# Editing a nanobody against a DUF982 domain-containing protein

The target was a DUF982 domain-containing protein from Hyphomicrobiales: MSEKTFATPIHLKLSSKRQTVVRTVWEAHELLRQWPGRRGREYRAALQRCLDALDGLTSVNRASRCFAAAARESGLLLA

The starting binder was a nanobody (VHH): QVQLVESGGGLVQAGGSLRLSCAASGFTFPIVGDYWYRQAPGKEREWVAAIRVPNGATRYADSVKGRFTISRDNAKNTVYLQMNSLKPEDTAVYYCNVDVKVGDYYYDFYWGQGTQVTVSA

Backbone model:
């Protein structure tokens, strides 16, 4: 059972009262499946890359960068 | 024409067990991930358990860890949820959800219609 941990945790503001720290591809993928933000180009890329990373078809770092881009697209990224 | 059919729901007393099944048919492309979600009346749908097909990795929501087990029979293209030590708070409609990988292009997602699980005190 291998870990799919981001090198740097990604901090999100999900609402005015909710913040979360995303540490793994699984956590990122779970958020993307119930994504509160825009489902545009970066969202679609992030969902694909996270699923690929869960199955060992791409790197965790690539999934992390795509997830951060999706969060930025939706204005959810903290700092 | 794709179909996901959940079964195994019903009424059970607290402390009891149920086994849910989700049989997949009509898929041209392989299912690569299976998920169970549930939705209680007046609440948002929540994730319960997941299994990734290529490596068999499983994950569970904290509320069900140690009590529920997800498994898959690849030959039957069927996913199961064994639910033990059931509590009244497990009462919900349980939904099967799958990821289908379409070639090297993208993932597609499908939902079942749900099966009712009711746990009486």
């Amino acid at each position: 059972m291998s870990e799919k941990t981001f090198a740097t945790p990604i901090h999100l503001k999900l609402s005015s009262k909710r913040q979360t720290v995303v540490r793994t591809v699984w956590e990122a993928h779970e958020l993307l499946r119930q994504w509160p933000g825009r489902r545009g180009r970066e969202y679609r890329a992030a969902l694909q890359r996270c699923l690929d990373a869960l199955d060992g078809l791409t790197s965790v770092n690539r999934a992390s960068r795509c997830f951060a881009a999706a969060a930025r697209e939706s204005g959810l990224l903290l700092a | 024409q794709v179909q996901l059919v959940e079964s195994g729901g019903g009424l059970v007393q607290a402390g009891g067990s149920l086994r849910l099944s989700c049989a997949a048919s009509g898929f041209t492309f392989p299912i690569v991930g299976d998920y169970w979600y549930r939705q209680a009346p007046g609440k948002e749908r929540e994730w319960v358990a997941a299994i990734r097909v290529p490596n068999g990795a499983t994950r569970y929501a904290d509320s069900v860890k140690g009590r529920f087990t997800i498994s898959r029979d690849n030959a039957k293209n069927t996913v199961y949820l064994q639910m033990n030590s059931l509590k009244p708070e497990d009462t919900a409609v349980y939904y099967c959800n799958v990821d289908v990988k379409v070639g090297d292009y993208y993932y597609d997602f499908y939902w079942g219609q749900g099966t009712q699980v009711t746990v009486s005190a």

Residues are numbered sequentially along each chain, without an antibody numbering scheme. All structures and outcomes here were computed rather than measured, and real binding may differ.

The site was largely helical. Target Trp26, Leu47 and Leu51 offered nonpolar surface, while His29 and Gln48 offered hydrogen bonds. Among them lay the target's positive Arg33 and negative Glu30, Asp52 and Asp55. Each variant was made from the working design, the best so far, and compared with it. The starting nanobody held that role first.

## A50I/D99E

Binder Ala50 in CDR2 rested against target Trp26, and Asp99 in CDR3 formed a salt bridge with target Arg33. With both enlarged, the modelled interface deteriorated sharply. Ile50 still met Trp26, but Glu99 turned to target His29 and Leu51, the pose shifted, and the bonds to target Asp52 disappeared. One extra methylene may have put the carboxylate out of register with Arg33.

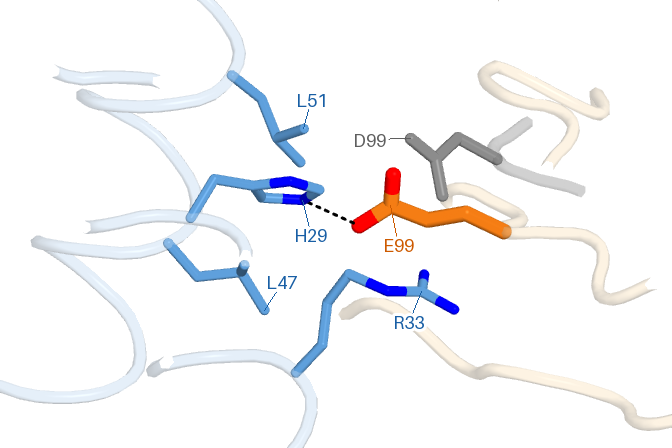
D99E is shown near target His29, Arg33 and Leu51, with the old side chain gray, the new one orange and the target's residues blue. Here and below, any dashes link polar atoms that lie close in one sampled model; the discussion ignores those that don't recur across predictions.

## A50I/Y105D

The same edit beside target Trp26 was paired with replacement of CDR3 Tyr105, which made a backbone hydrogen bond to target Gln48. This variant underperformed in silico. Both contacts survived, but binder Asp99 lost its salt bridge to Arg33, suggesting an indirect cost.

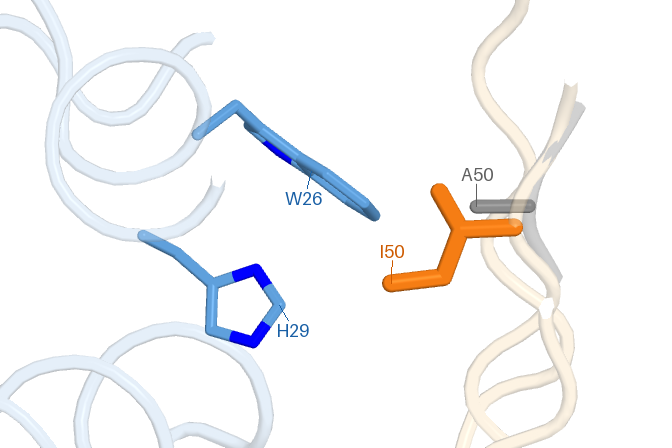
A50I is shown beside target Trp26 and His29.

## R52S/D99Q

Binder Arg52 in CDR2 and Asp99 formed salt bridges with target Asp55 and Arg33, respectively. Making both neutral was predicted to diminish binding greatly. No reliable placement emerged, plausibly because two charge pairs had been removed at once.

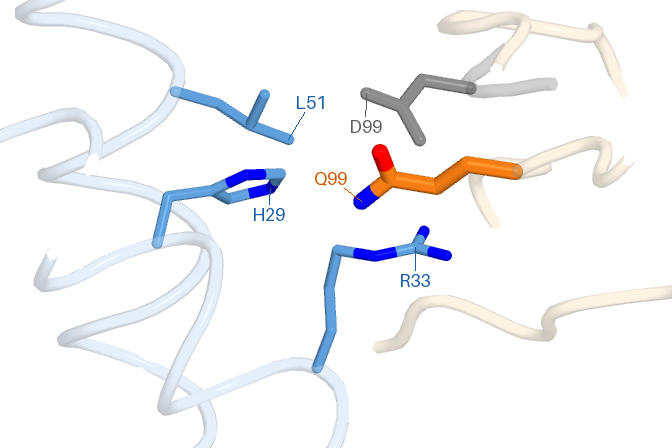
D99Q is shown with target His29, Arg33 and Leu51.

## V32L/Y35W/R52N/Y105K

In CDR1, Val32 had no consistent contact, whereas Tyr35 lay against target His29 and Arg33 and hydrogen-bonded to both. Binder Arg52 and Tyr105 engaged target Asp55 and Gln48. The variant underperformed badly in silico, and its pose was uncertain. Tryptophan lacks tyrosine's hydroxyl and asparagine lacks arginine's charge, so either loss could have mattered.

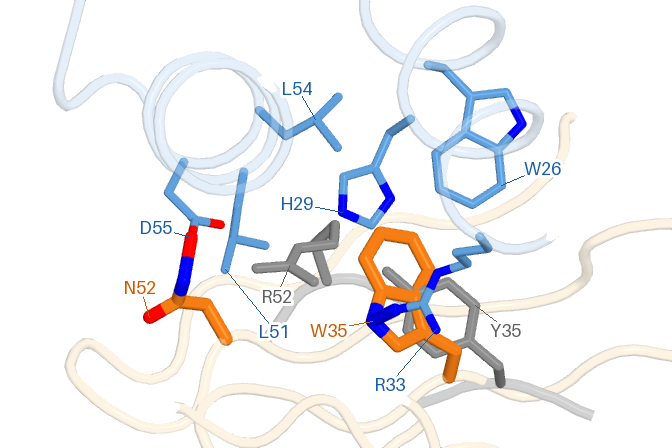
Y35W/R52N is shown with target His29, Arg33 and Asp55.

## R52M/K101R

Binder Arg52 paired with target Asp55, and CDR3 Lys101 with target Asp52. Editing them diminished predicted binding severely, leaving no dependable pose. Since K101R preserved charge, the neutral methionine was the likelier cause.

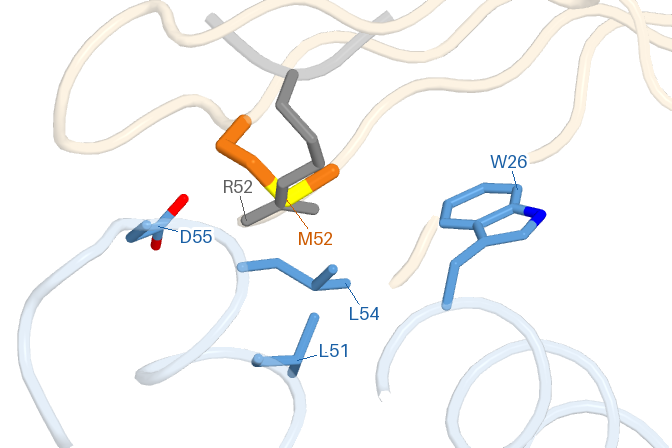
R52M is shown near target Leu51, Leu54 and Asp55.

## N97S/Y107L

In CDR3, Asn97 hydrogen-bonded to target Arg33, while Tyr107 covered target Gln48 and Leu51 and bonded to Asp52. The modelled interface deteriorated. Ser97 kept its bond, and Leu107 touched target Leu47 and Leu51, but neither it nor binder Lys101 bonded to Asp52. Leucine apparently replaced only the nonpolar part of tyrosine's role.

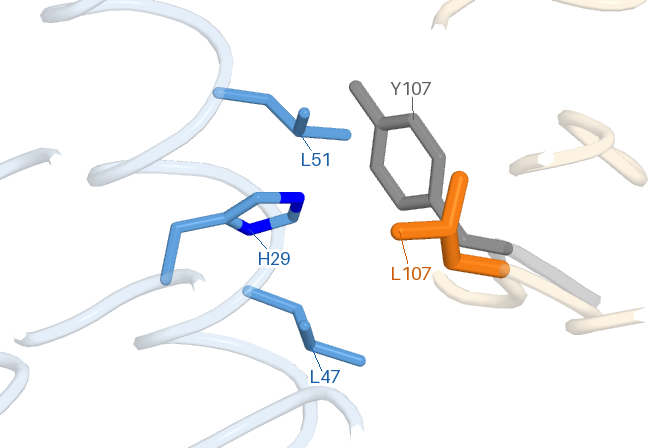
Y107L is shown with target Leu47 and Leu51, the old binder overlaid on the new pose.

## R52K/A57D/D99F/Y107I

Binder Arg52, Asp99 and Tyr107 bonded to target Asp55, Arg33 and Asp52, respectively; Ala57 in CDR2 had no regular partner. These edits were predicted to diminish binding greatly, and the nanobody could not be placed with confidence. Lysine retained a positive charge, but the two new hydrophobic residues probably sacrificed useful polar bonds.

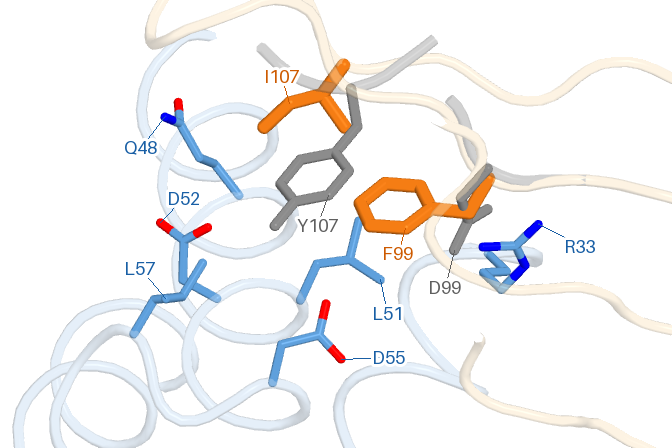
Y107I/D99F is overlaid on the earlier pose near target Arg33, Gln48, Leu51 and Asp52.

## Y35K/R52L/P54L/N55H

Binder Tyr35 engaged target His29 and Arg33. In CDR2, Arg52 and Pro54 met target Asp55, and Asn55 grazed target Leu54. The variant underperformed heavily in silico, with no trustworthy pose. A lysine near positive Arg33 and a leucine facing negative Asp55 were both plausible mismatches.

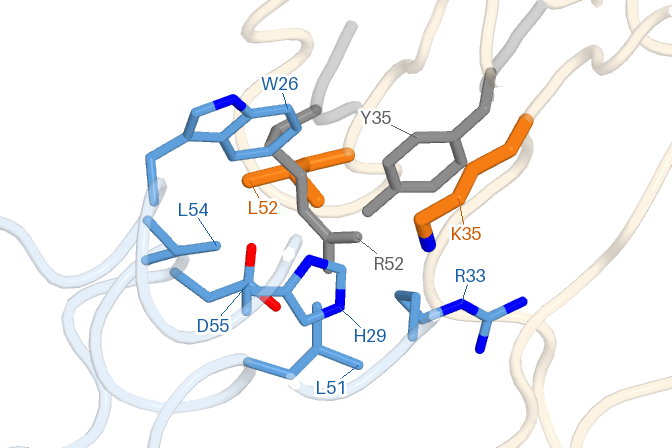
Y35K/R52L is shown with target His29, Arg33 and Asp55.

## N55F/D99Y

Aromatic residues replaced binder Asn55, which brushed target Leu54, and Asp99, the partner of target Arg33. Predicted binding fell steeply. The pose was too uncertain to assign contacts, although added bulk and the missing charge could both have contributed.

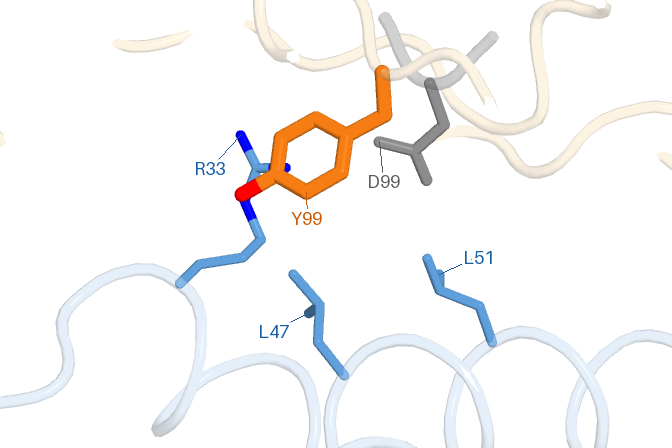
D99Y is shown near target Arg33, Leu47 and Leu51.

## Y35N/R52D/R59E/D99E

Binder Tyr35 and Asp99 held target Arg33, Arg52 paired with target Asp55, and CDR2 Arg59 lay against target Trp26. The modelled interface deteriorated greatly. The nanobody adopted a different pose, with its Asp52 and Glu99 bridging to target Arg65 and its Glu59 bonding to target Val60 and Asn61. Its more acidic surface probably suited this basic patch better than the original site, showing that new salt bridges need not mean progress.

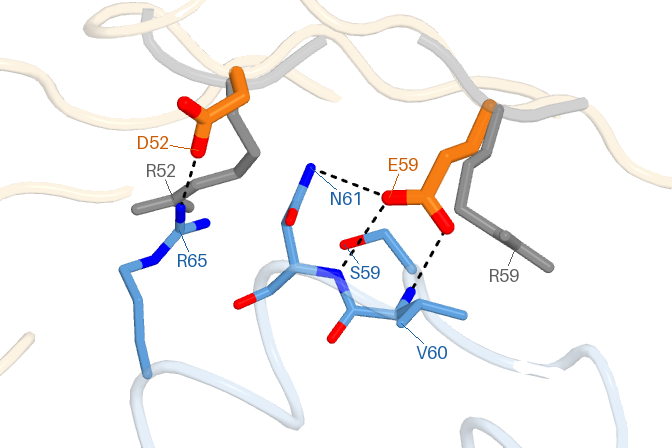
R59E/R52D is shown with target Val60, Asn61 and Arg65, the old binder overlaid on the new pose.

## R52Y/K101R

Binder Arg52 and Lys101, the partners of target Asp55 and Asp52, were edited together again. The variant underperformed severely in silico and had no convincing placement. Tyrosine, like methionine, could not supply a salt bridge, though a cost from K101R remained possible.

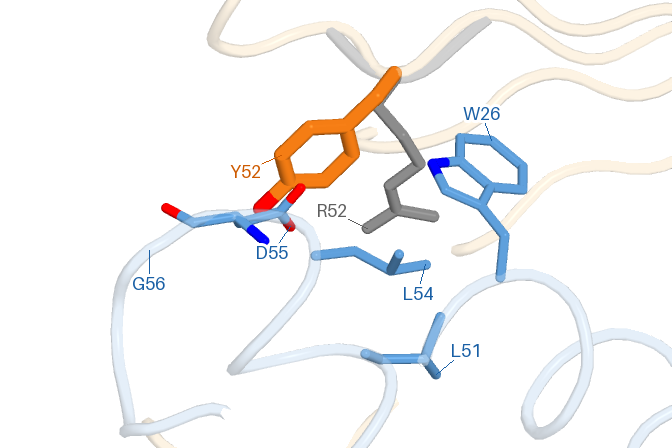
R52Y is overlaid on the earlier pose near target Leu51, Leu54 and Asp55.

## A57L/R59K

Binder Ala57 lacked a stable contact, and Arg59 rested on target Trp26. This pair of edits was predicted to boost binding, and the variant replaced the starting nanobody as the working design. Leu57 reached target Met1, while Lys59 kept the Trp26 contact and formed a salt bridge with target Glu3. Extending onto the target's N-terminus apparently outweighed a lost backbone bond to target Gln48 and the approach of binder Arg52 to like-charged target Arg33.

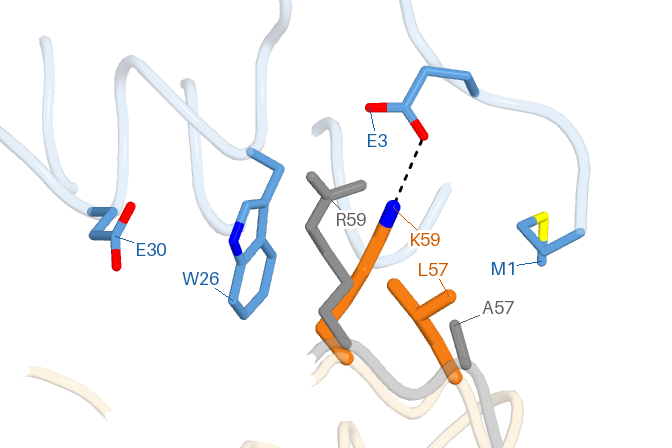
R59K/A57L is shown with target Met1, Glu3 and Trp26.

## D99E/F109Y

Binder Asp99 paired with target Arg33, and CDR3 Phe109 lay against target Arg33, Leu47 and Leu51. The modelled interface deteriorated. Glu99 again met target His29 and Leu51, Tyr109 touched only Arg33, and binder Tyr35 let go of that arginine. The new contacts seemingly did not repay the losses in this setting.

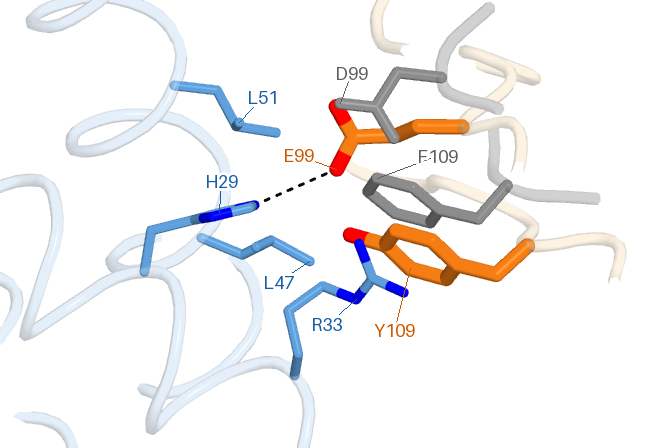
F109Y/D99E is shown with target His29, Arg33, Leu47 and Leu51.

## K59R/Y107L

Binder Lys59 engaged target Glu3 and Trp26, while Tyr107 contacted target Gln48, Leu51 and Asp52. The variant underperformed by a wide margin in silico. In a shifted pose, Arg59 retained only Trp26 and Leu107 had no lasting contact. Binder Tyr106 took over the contacts of Tyr107, suggesting that this patch favored tyrosine even at the price of a rearrangement.

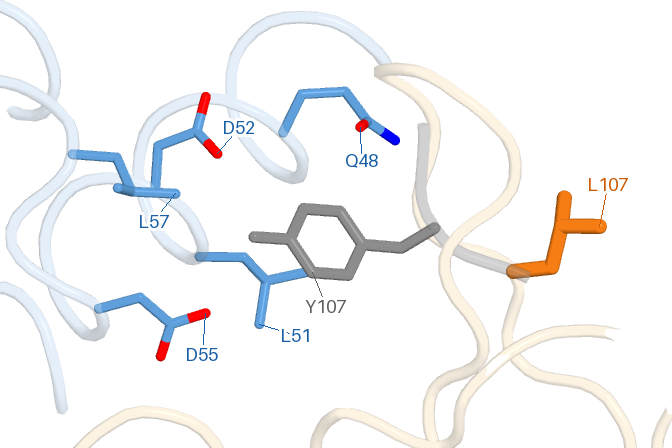
Y107L is shown near target Gln48, Leu51 and Asp52.

## N55D/Y107L

Binder Asn55 now touched target Met1 and bonded to the backbone of target Leu54; Tyr107 still covered target Gln48 and Leu51. Replacing both was predicted to diminish binding sharply, and no clear pose resulted. An acid near target Asp55 may have compounded the loss of tyrosine.

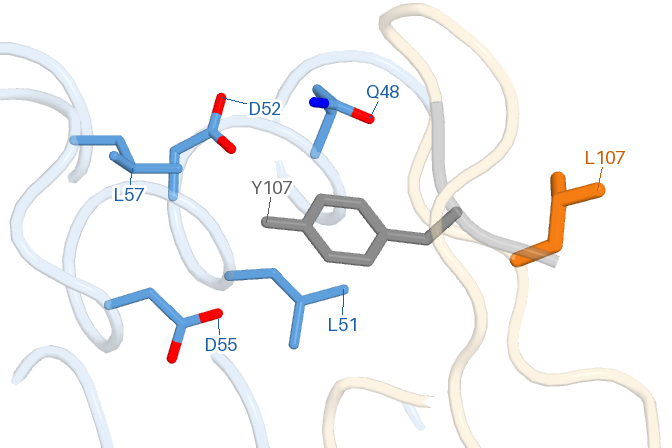
Y107L is overlaid on the earlier pose with target Gln48, Leu51 and Asp52.

## A50I/P54L/K59L/D99E

Binder Ala50 and Lys59 touched target Trp26, and Pro54 touched target Asp55. Lys59 and Asp99 formed salt bridges with target Glu3 and Arg33. The variant outperformed in silico and became the working design.

The pose shifted. Binder Ile50 and Leu59 lay against Trp26, joined by Tyr35, which gave up its bonds to target His29 and Arg33. Binder Leu54 met target Asp55 and Leu57, while Glu99 bonded to His29 and touched target Leu51. A50I/D99E had been very costly in the starting nanobody, so its effect appeared to depend on context. The added CDR2 leucines may have supported a shifted pose that relied more on hydrophobic packing.

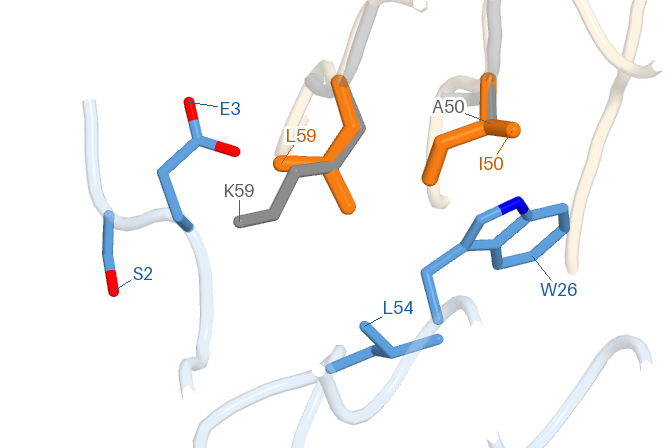
K59L/A50I is shown with target Glu3 and Trp26, the old binder overlaid on the new pose.

## G103A/F109Y

In CDR3, Gly103 had no persistent target contact, and Phe109 now touched only target Arg33. The modelled interface improved, and both edits were carried forward. Ala103 gained no partner and Tyr109 stayed against Arg33, so their contacts did not explain the result. Binder Tyr105, however, reached target Ala45 and regained its backbone bond to Gln48, perhaps reflecting a better-ordered loop.

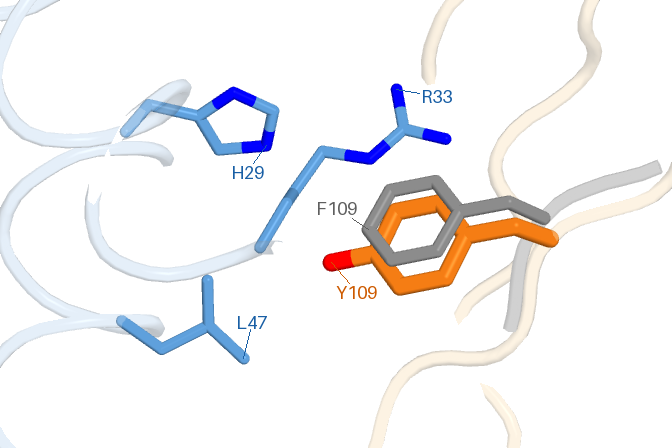
F109Y is shown beside target His29, Arg33 and Leu47.

## I50A/E99D/A103G/Y109F

These edits restored starting residues. Binder Ile50 had touched target Trp26, Glu99 target His29 and Leu51, and Tyr109 target Arg33; Ala103 had no partner. Predicted binding diminished greatly. Ala50 still met Trp26, Phe109 made broader contacts and bonds to target Asp52 returned. However, Asp99 only skimmed Leu51 without recovering its salt bridge, and binder Asn55 lost its hold on target Asp55. The original residues probably no longer fitted the remodelled CDR2.

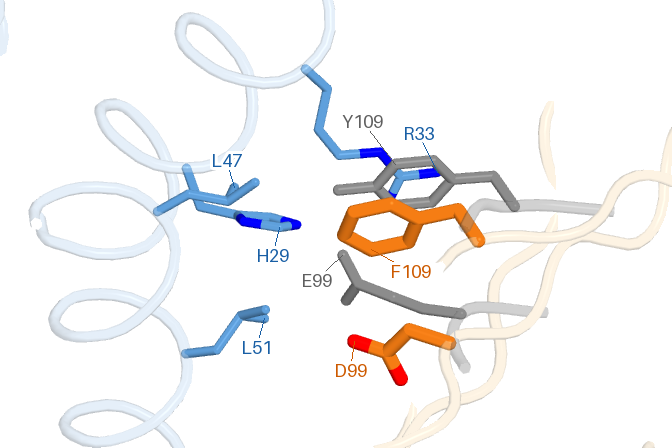
Y109F/E99D is shown with target His29, Arg33, Leu47 and Leu51.

## The design carrying A50I/P54L/A57L/R59L/D99E/G103A/F109Y

The best design overall, reached with G103A/F109Y, far outperformed the starting nanobody in silico and had a confidently predicted interface.

Its sequence was: QVQLVESGGGLVQAGGSLRLSCAASGFTFPIVGDYWYRQAPGKEREWVAIIRVLNGLTLYADSVKGRFTISRDNAKNTVYLQMNSLKPEDTAVYYCNVEVKVADYYYDYYWGQGTQVTVSA

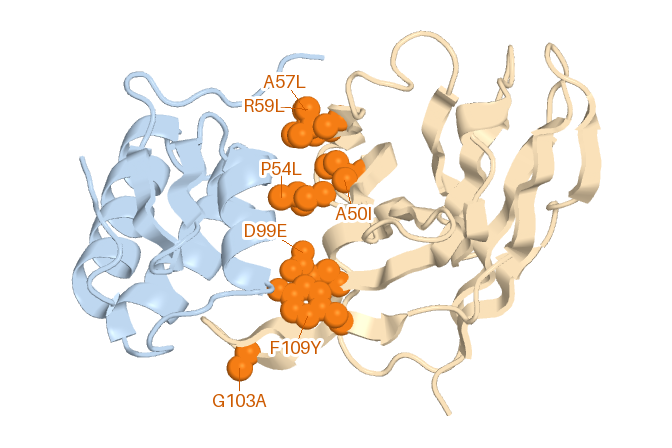
The whole final complex is shown with the target pale blue, the binder pale orange and the side chains that differ from the start as orange spheres.

## What this target wants from a binder

The predictions favored a hydrophobic cluster around target Trp26, built from binder Tyr35, Trp47, Ile50 and Leu59. Leucines at binder positions 54 and 57 extended the packing to target Leu57 and Leu54, respectively. Polar contacts completed the surface: binder Tyr37 bonded to target Glu30 and Arg33, Asn97 to target Arg33, and Lys65 to target Glu3. An aromatic ring at binder position 109 also lay against Arg33.

The predictions also favored keeping binder Arg52 opposite target Asp55, and Tyr107 over target Leu47, Gln48 and Leu51. Every variant that replaced either fared worse, even with lysine at 52, although neither was edited alone. Position 99 was best served by an acid: aspartate facing target Arg33 in the original pose, and glutamate facing target His29 in the shifted one.

The predictions disfavored combinations that removed these charges, replaced binder Tyr35 or added acids to CDR2. A50I, D99E and F109Y appeared in improved variants only alongside the leucine-rich CDR2, so they are best treated as parts of that combination.